The target is the Rho-binding antiterminator of Photobacterium damselae.

Target sequence: MKEYQPIACQRYDYIEIACMHHYQLTVELLDGTVIQGQAIDTKIENKQEFLLLDVSSKKEDSIIQVRLDHIHQLTVTTPNPQFTHVTIVEKNE

Starting minibinder: NKMKKFNKEELEILIAFVIAQLMVYGRIKQALRPIALSGEYSEEAEELIEIISEEKKAYQKILDELKKQ

All structures and binding changes described here are computational predictions, not experimental observations.

## Step 1: K29R and A36S

In comparison to the starting design, the binder carrying K29R and A36S shows about the same predicted affinity. Both swaps sit in helix 1. Arginine keeps the lysine's salt bridge to target E16 and hydrogen bond to T42, and also reaches D41. Binder S36 makes a backbone hydrogen bond to target K47, which alanine only grazes. The extra polar contacts bring no clear benefit, so the start remains the working design.

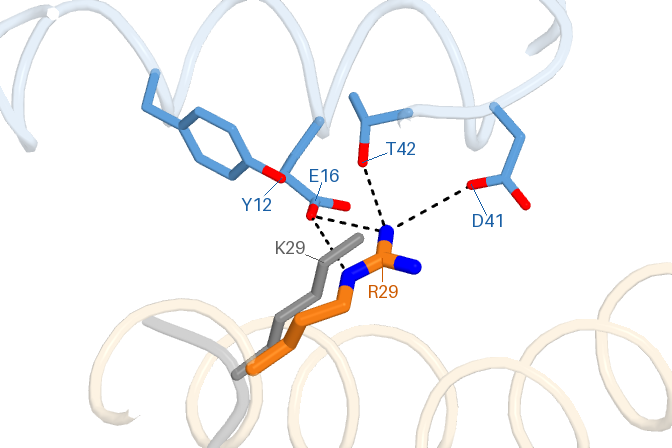
K29R beside target Y12, E16, D41 and T42, with the old side chain gray, the new one orange and target residues blue. Only one of the repeated predictions is pictured each time, with dashes for its possible hydrogen bonds; the text goes by what most predictions agree on, which may be fewer bonds.

## Step 2: D64A

Basically, D64A pushes predicted binding upward. This helix 2 swap gives up a hydrogen bond to target H22, and alanine makes no lasting contact. Elsewhere, binder M23 settles against target M20, and binder K29 pairs with target D41, so the benefit may be indirect. D64A is carried forward.

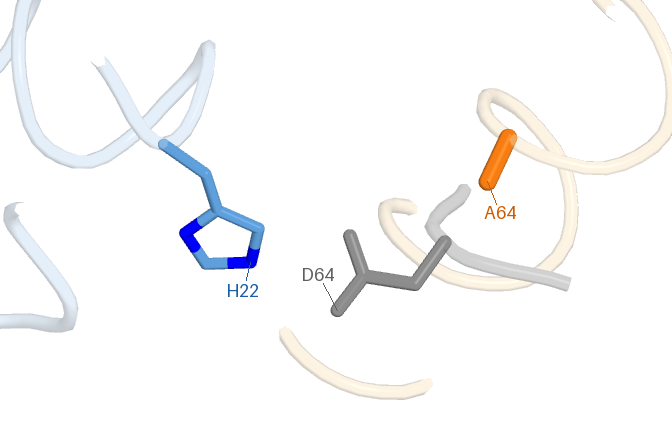
D64A beside target H22.

## Step 3: R33Y, L37V and E46D

Consider R33Y, L37V and E46D. Relative to the working design, predicted affinity is sharply lowered, and the binder cannot be placed reliably. Before the swaps, R33 in helix 1 bonds to the backbone of target I7, lies against Y12 and forms a salt bridge with E49. Binder L37 nestles among target Y4, P6, I44, K47 and E49, while E46 in helix 2 touches target I44. Removing a charge and shortening two side chains plausibly undoes this cluster, though no single swap can be blamed.

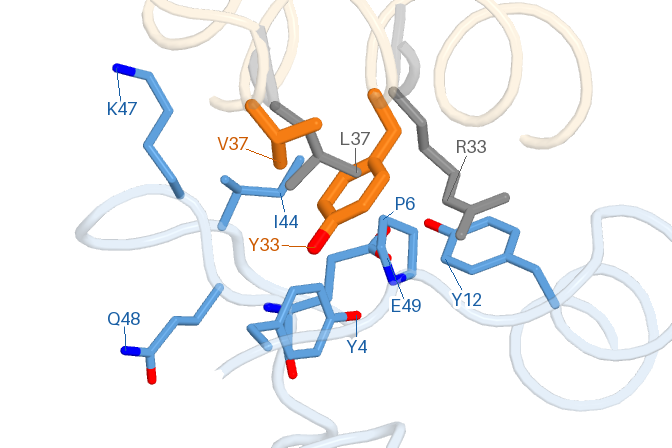
R33Y and L37V, overlaid on the earlier pose, near target Y4, P6, Y12, I44, K47 and E49.

## Step 4: R33V and L37Y

Relative to the working design, R33V with L37Y greatly weakens the modelled association. No dependable binding arrangement emerges. Valine cannot reproduce arginine's salt bridge to target E49, and tyrosine may crowd the leucine's site, but their effects are not separated here.

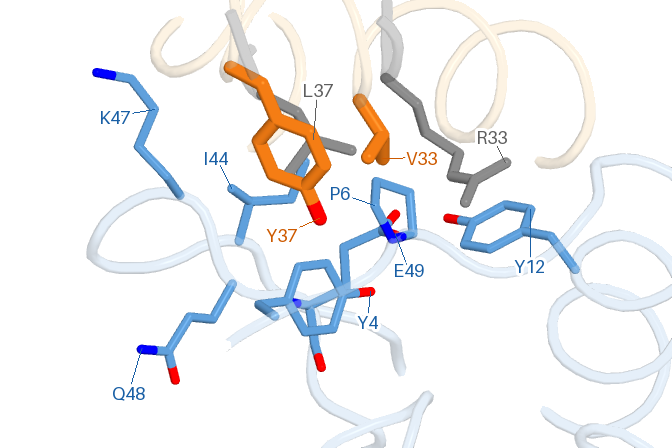
R33V and L37Y, overlaid on the earlier pose, near target Y4, P6, Y12, I44, K47 and E49.

## Step 5: R33Y, Q60Y and K67G

If R33Y, Q60Y and K67G go ahead, the working design is expected to be the better binder by far. The variant's placement is uncertain. Besides replacing R33, it removes two helix 2 side chains: Q60, which bonds to the backbone of target C19 and M20, and K67, which brushes target H21. Loss of R33 is the common thread with steps 3 and 4, making it a likely contributor.

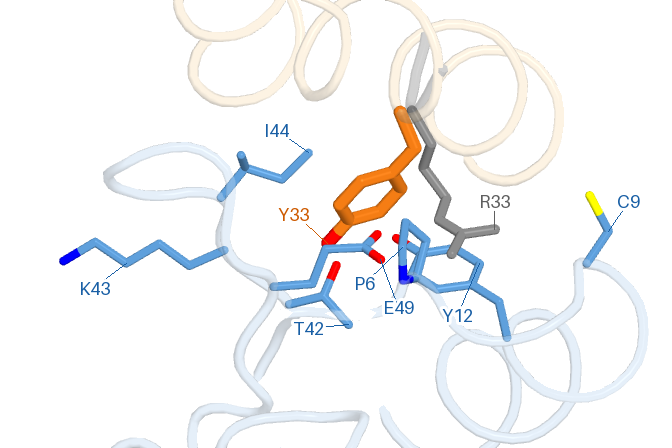
R33Y, overlaid on the earlier pose, near target P6, C9, Y12, I44 and E49.

## Step 6: L37Q and K56S

In comparison to the working design, the binder carrying L37Q and K56S shows a large loss of predicted affinity. The model finds no convincing fit, even with R33 intact. Glutamine puts a polar amide where leucine offers hydrophobic packing, and serine in helix 2 cannot make the salt bridges that K56 forms with target E16 and D41. Either change could matter.

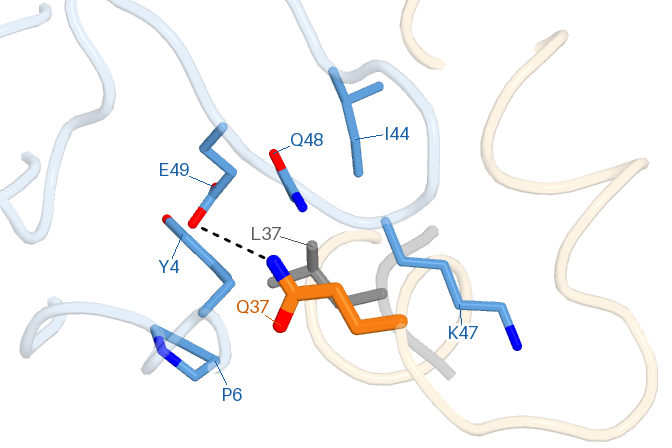
L37Q among target Y4, P6, I44, K47, Q48 and E49.

## Step 7: G26I and A64D

Basically, G26I with A64D moves computed binding upward. Glycine in helix 1 hardly reaches target E16, whereas isoleucine rests against it, and binder I19 and Q60 now meet target M20. Binder D64 regains its hydrogen bond to target H22.

Both swaps are kept. Since A64D reverses step 2, G26I is the only difference from the start and accounts for the gain over it. Isoleucine probably fills a gap: even a charged glutamate has methylene groups to pack against.

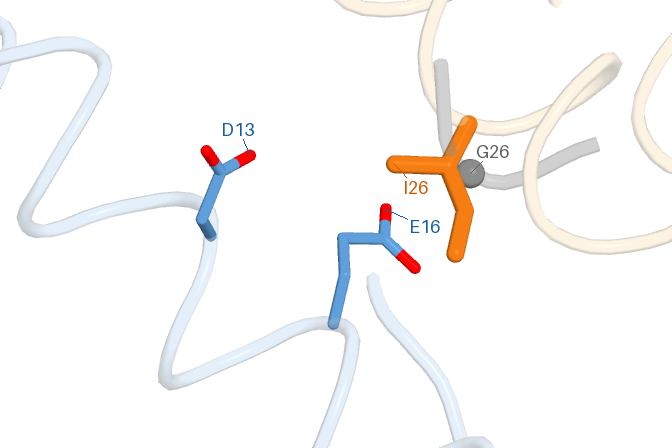
G26I beside target D13 and E16.

## Step 8: A20G, I28A and K29R

Consider A20G, I28A and K29R. Predicted affinity is neither clearly raised nor lowered, and the working design stands. Positions 20 and 28 in helix 1 have no stable target contact before or after. Binder R29 adds a salt bridge to target D41 while binder K56 loses one to target E16, possibly an even trade.

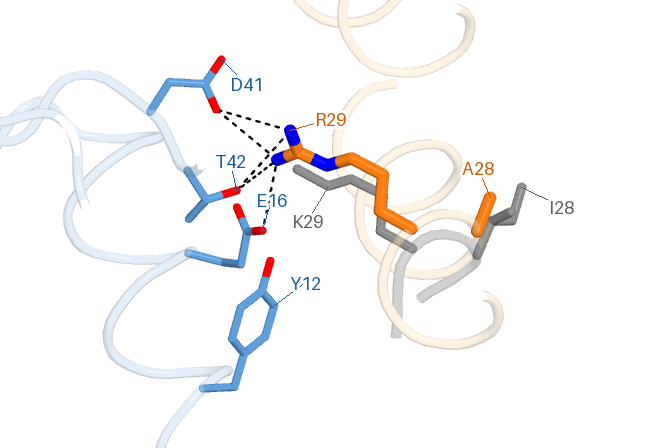
K29R and I28A, with target Y12, E16, D41 and T42.

## Step 9: A20G and K29R

Relative to the working design, A20G with K29R leaves the modelled association essentially unaltered. The same exchange of salt bridges appears with binder I28 retained, suggesting that this isoleucine matters little here. Neither swap is kept.

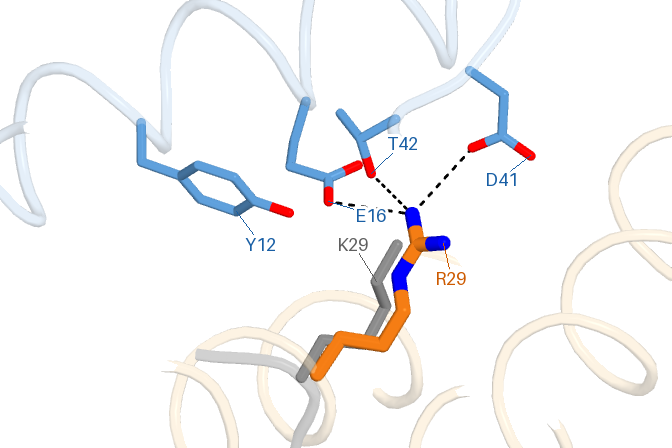
K29R near target Y12, E16, D41 and T42.

## Step 10: I28A, K29R and A58P

If I28A, K29R and A58P go ahead, the working design is predicted to be outperformed. Binder R29 pairs with target E16 and D41 but lacks lysine's bond to T42. Binder K56 loses its salt bridges, and binder positions 28 and 58 stay off the interface.

These contacts do not explain the gain. A58P is the new ingredient, and proline might bend helix 2, but it is not tested alone. All three swaps enter the working design.

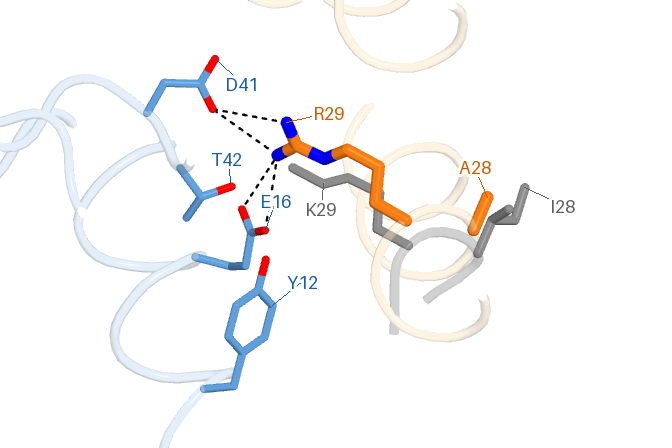
K29R and I28A, with target Y12, E16, D41 and T42.

## Step 11: R29H and R33K

In comparison to the working design, the binder carrying R29H and R33K shows a steep loss of computed affinity. Histidine, shorter and mostly neutral, forfeits the salt bridges to target E16 and D41. Lysine still pairs with target E49 but loses the bond to the I7 backbone and the packing against Y12. Conserving charge does not conserve arginine's contacts, although either swap may drive the decline.

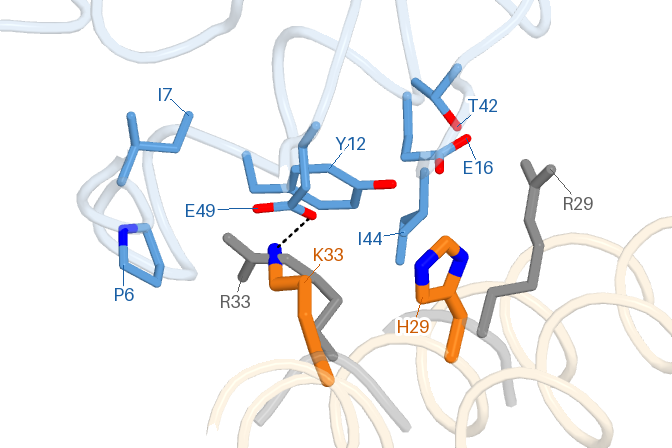
R29H and R33K near target I7, Y12, E16, T42 and E49.

## Step 12: L22S and Q30L

Basically, L22S with Q30L pushes predicted binding downward. Both lie in helix 1. Serine largely loses leucine's hold on target M20, while the new leucine still lies against target C9 and Y12 but cannot make glutamine's hydrogen bond to D13. The cost could come from the hydrophobic contact, the polar one or both.

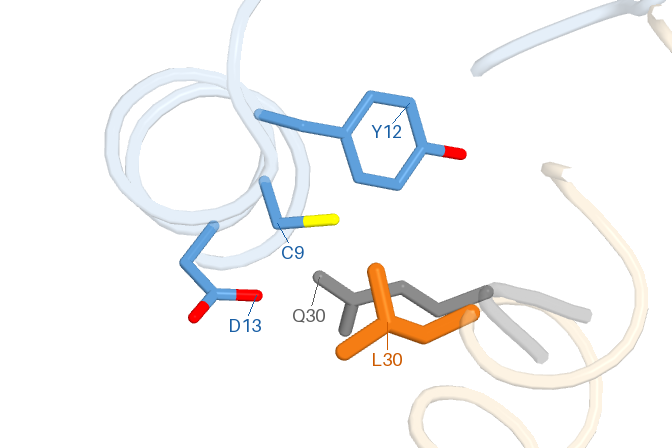
Q30L beside target C9, Y12 and D13.

## Step 13: I26A

Consider I26A. Relative to the working design, expected affinity is lowered. Alanine still touches target E16, but its methyl group covers less surface than isoleucine. This supports the inference from step 7 that filling this space helps.

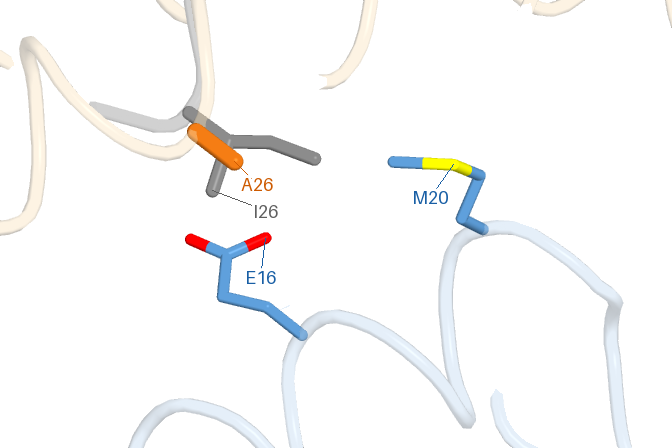
I26A beside target E16 and M20.

## Step 14: L37Y

Relative to the working design, L37Y weakens the predicted association. Tyrosine keeps all of leucine's target neighbours and adds a hydrogen bond to target E49, so the contacts alone do not explain the loss. The larger, rigid ring may fit less comfortably.

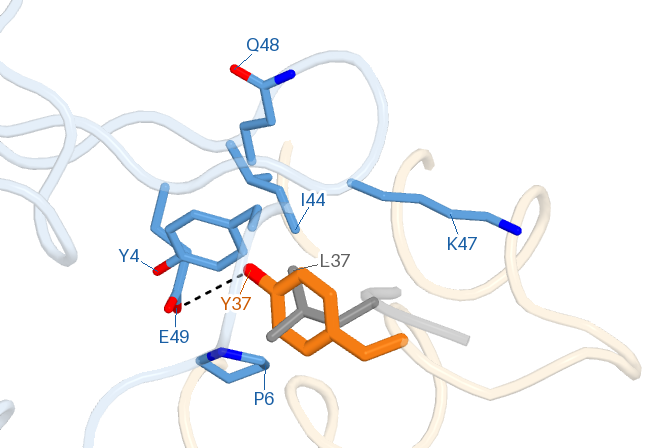
L37Y among target Y4, P6, I44, K47, Q48 and E49.

## Step 15: I26G and D64A

If I26G and D64A go ahead, the working design is predicted to remain much the better binder. Glycine nearly loses contact with target E16, and alanine drops the bond to target H22. Binder I19 and Q60 also let go of target M20. Because D64A alone helps in step 2 and trimming I26 hurts in step 13, glycine is the likelier cause, though the background has changed since step 2.

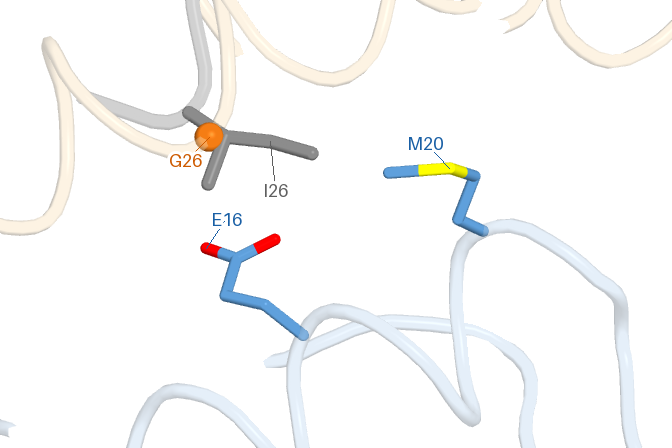
I26G beside target E16 and M20.

## Step 16: A20G

In comparison to the working design, the binder carrying A20G shows no appreciable change in predicted affinity. Neither residue engages the target from this helix 1 position, in keeping with steps 8 and 9. Alanine stays.

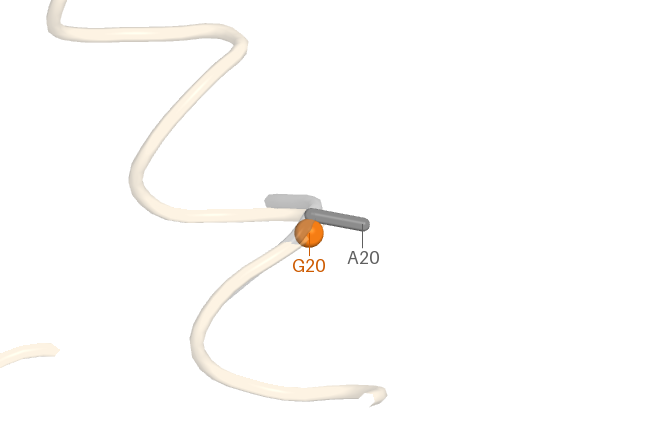
A20G, with no target residue close enough to draw.

## Step 17: Q60F

Basically, Q60F drives modelled binding far downward. Glutamine in helix 2 hydrogen-bonds to the backbone of target M20. Phenylalanine instead leans on target M20 and H22, but its ring cannot supply that bond. The added packing apparently fails to compensate.

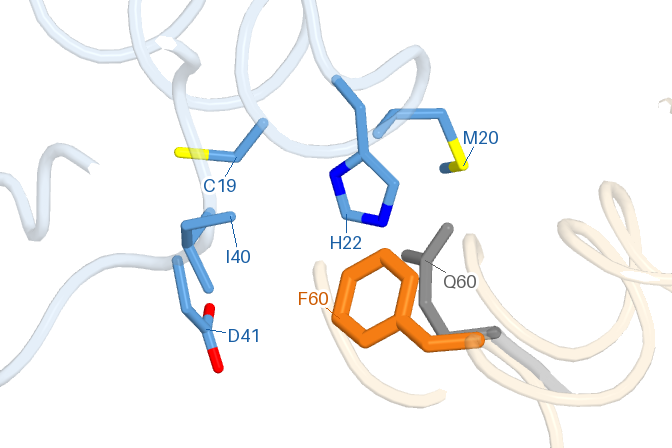
Q60F near target C19, M20, H22, I40 and D41.

## What this target wants

The best design comes from step 10. It differs from the start by G26I, I28A, K29R and A58P, and is predicted to bind far better, with a confidently modelled interface.

Final sequence: NKMKKFNKEELEILIAFVIAQLMVYIRARQALRPIALSGEYSEEAEELIEIISEEKKPYQKILDELKKQ

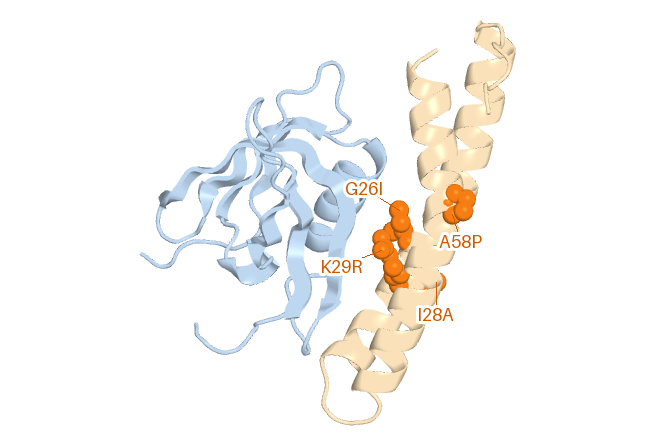
The final complex, with the target pale blue, the binder pale orange and side chains that differ from the start as orange spheres.

On binder helix 1, the predictions favor a bulky aliphatic residue at 26 against target E16, and leucine at 37 among target Y4, P6, I44, K47 and E49. Between them, they favor lysine or arginine at 29 facing target E16 and D41, and arginine at 33 joining target I7, Y12 and E49. Hydrophobic binder residues 19, 22 and 23 surround target M20, and binder Q30 bonds to target D13. The evidence for positions 22, 29, 30 and 33 comes from combined swaps, while 19 and 23 are untested.

On helix 2, the predictions favor glutamine at 60 for its bond to the target backbone, whereas the bond from binder D64 to target H22 appears dispensable. They argue against shrinking binder position 26, placing aromatic rings at 37 or 60, or replacing R33. An added salt bridge or hydrogen bond does not by itself ensure better predicted binding.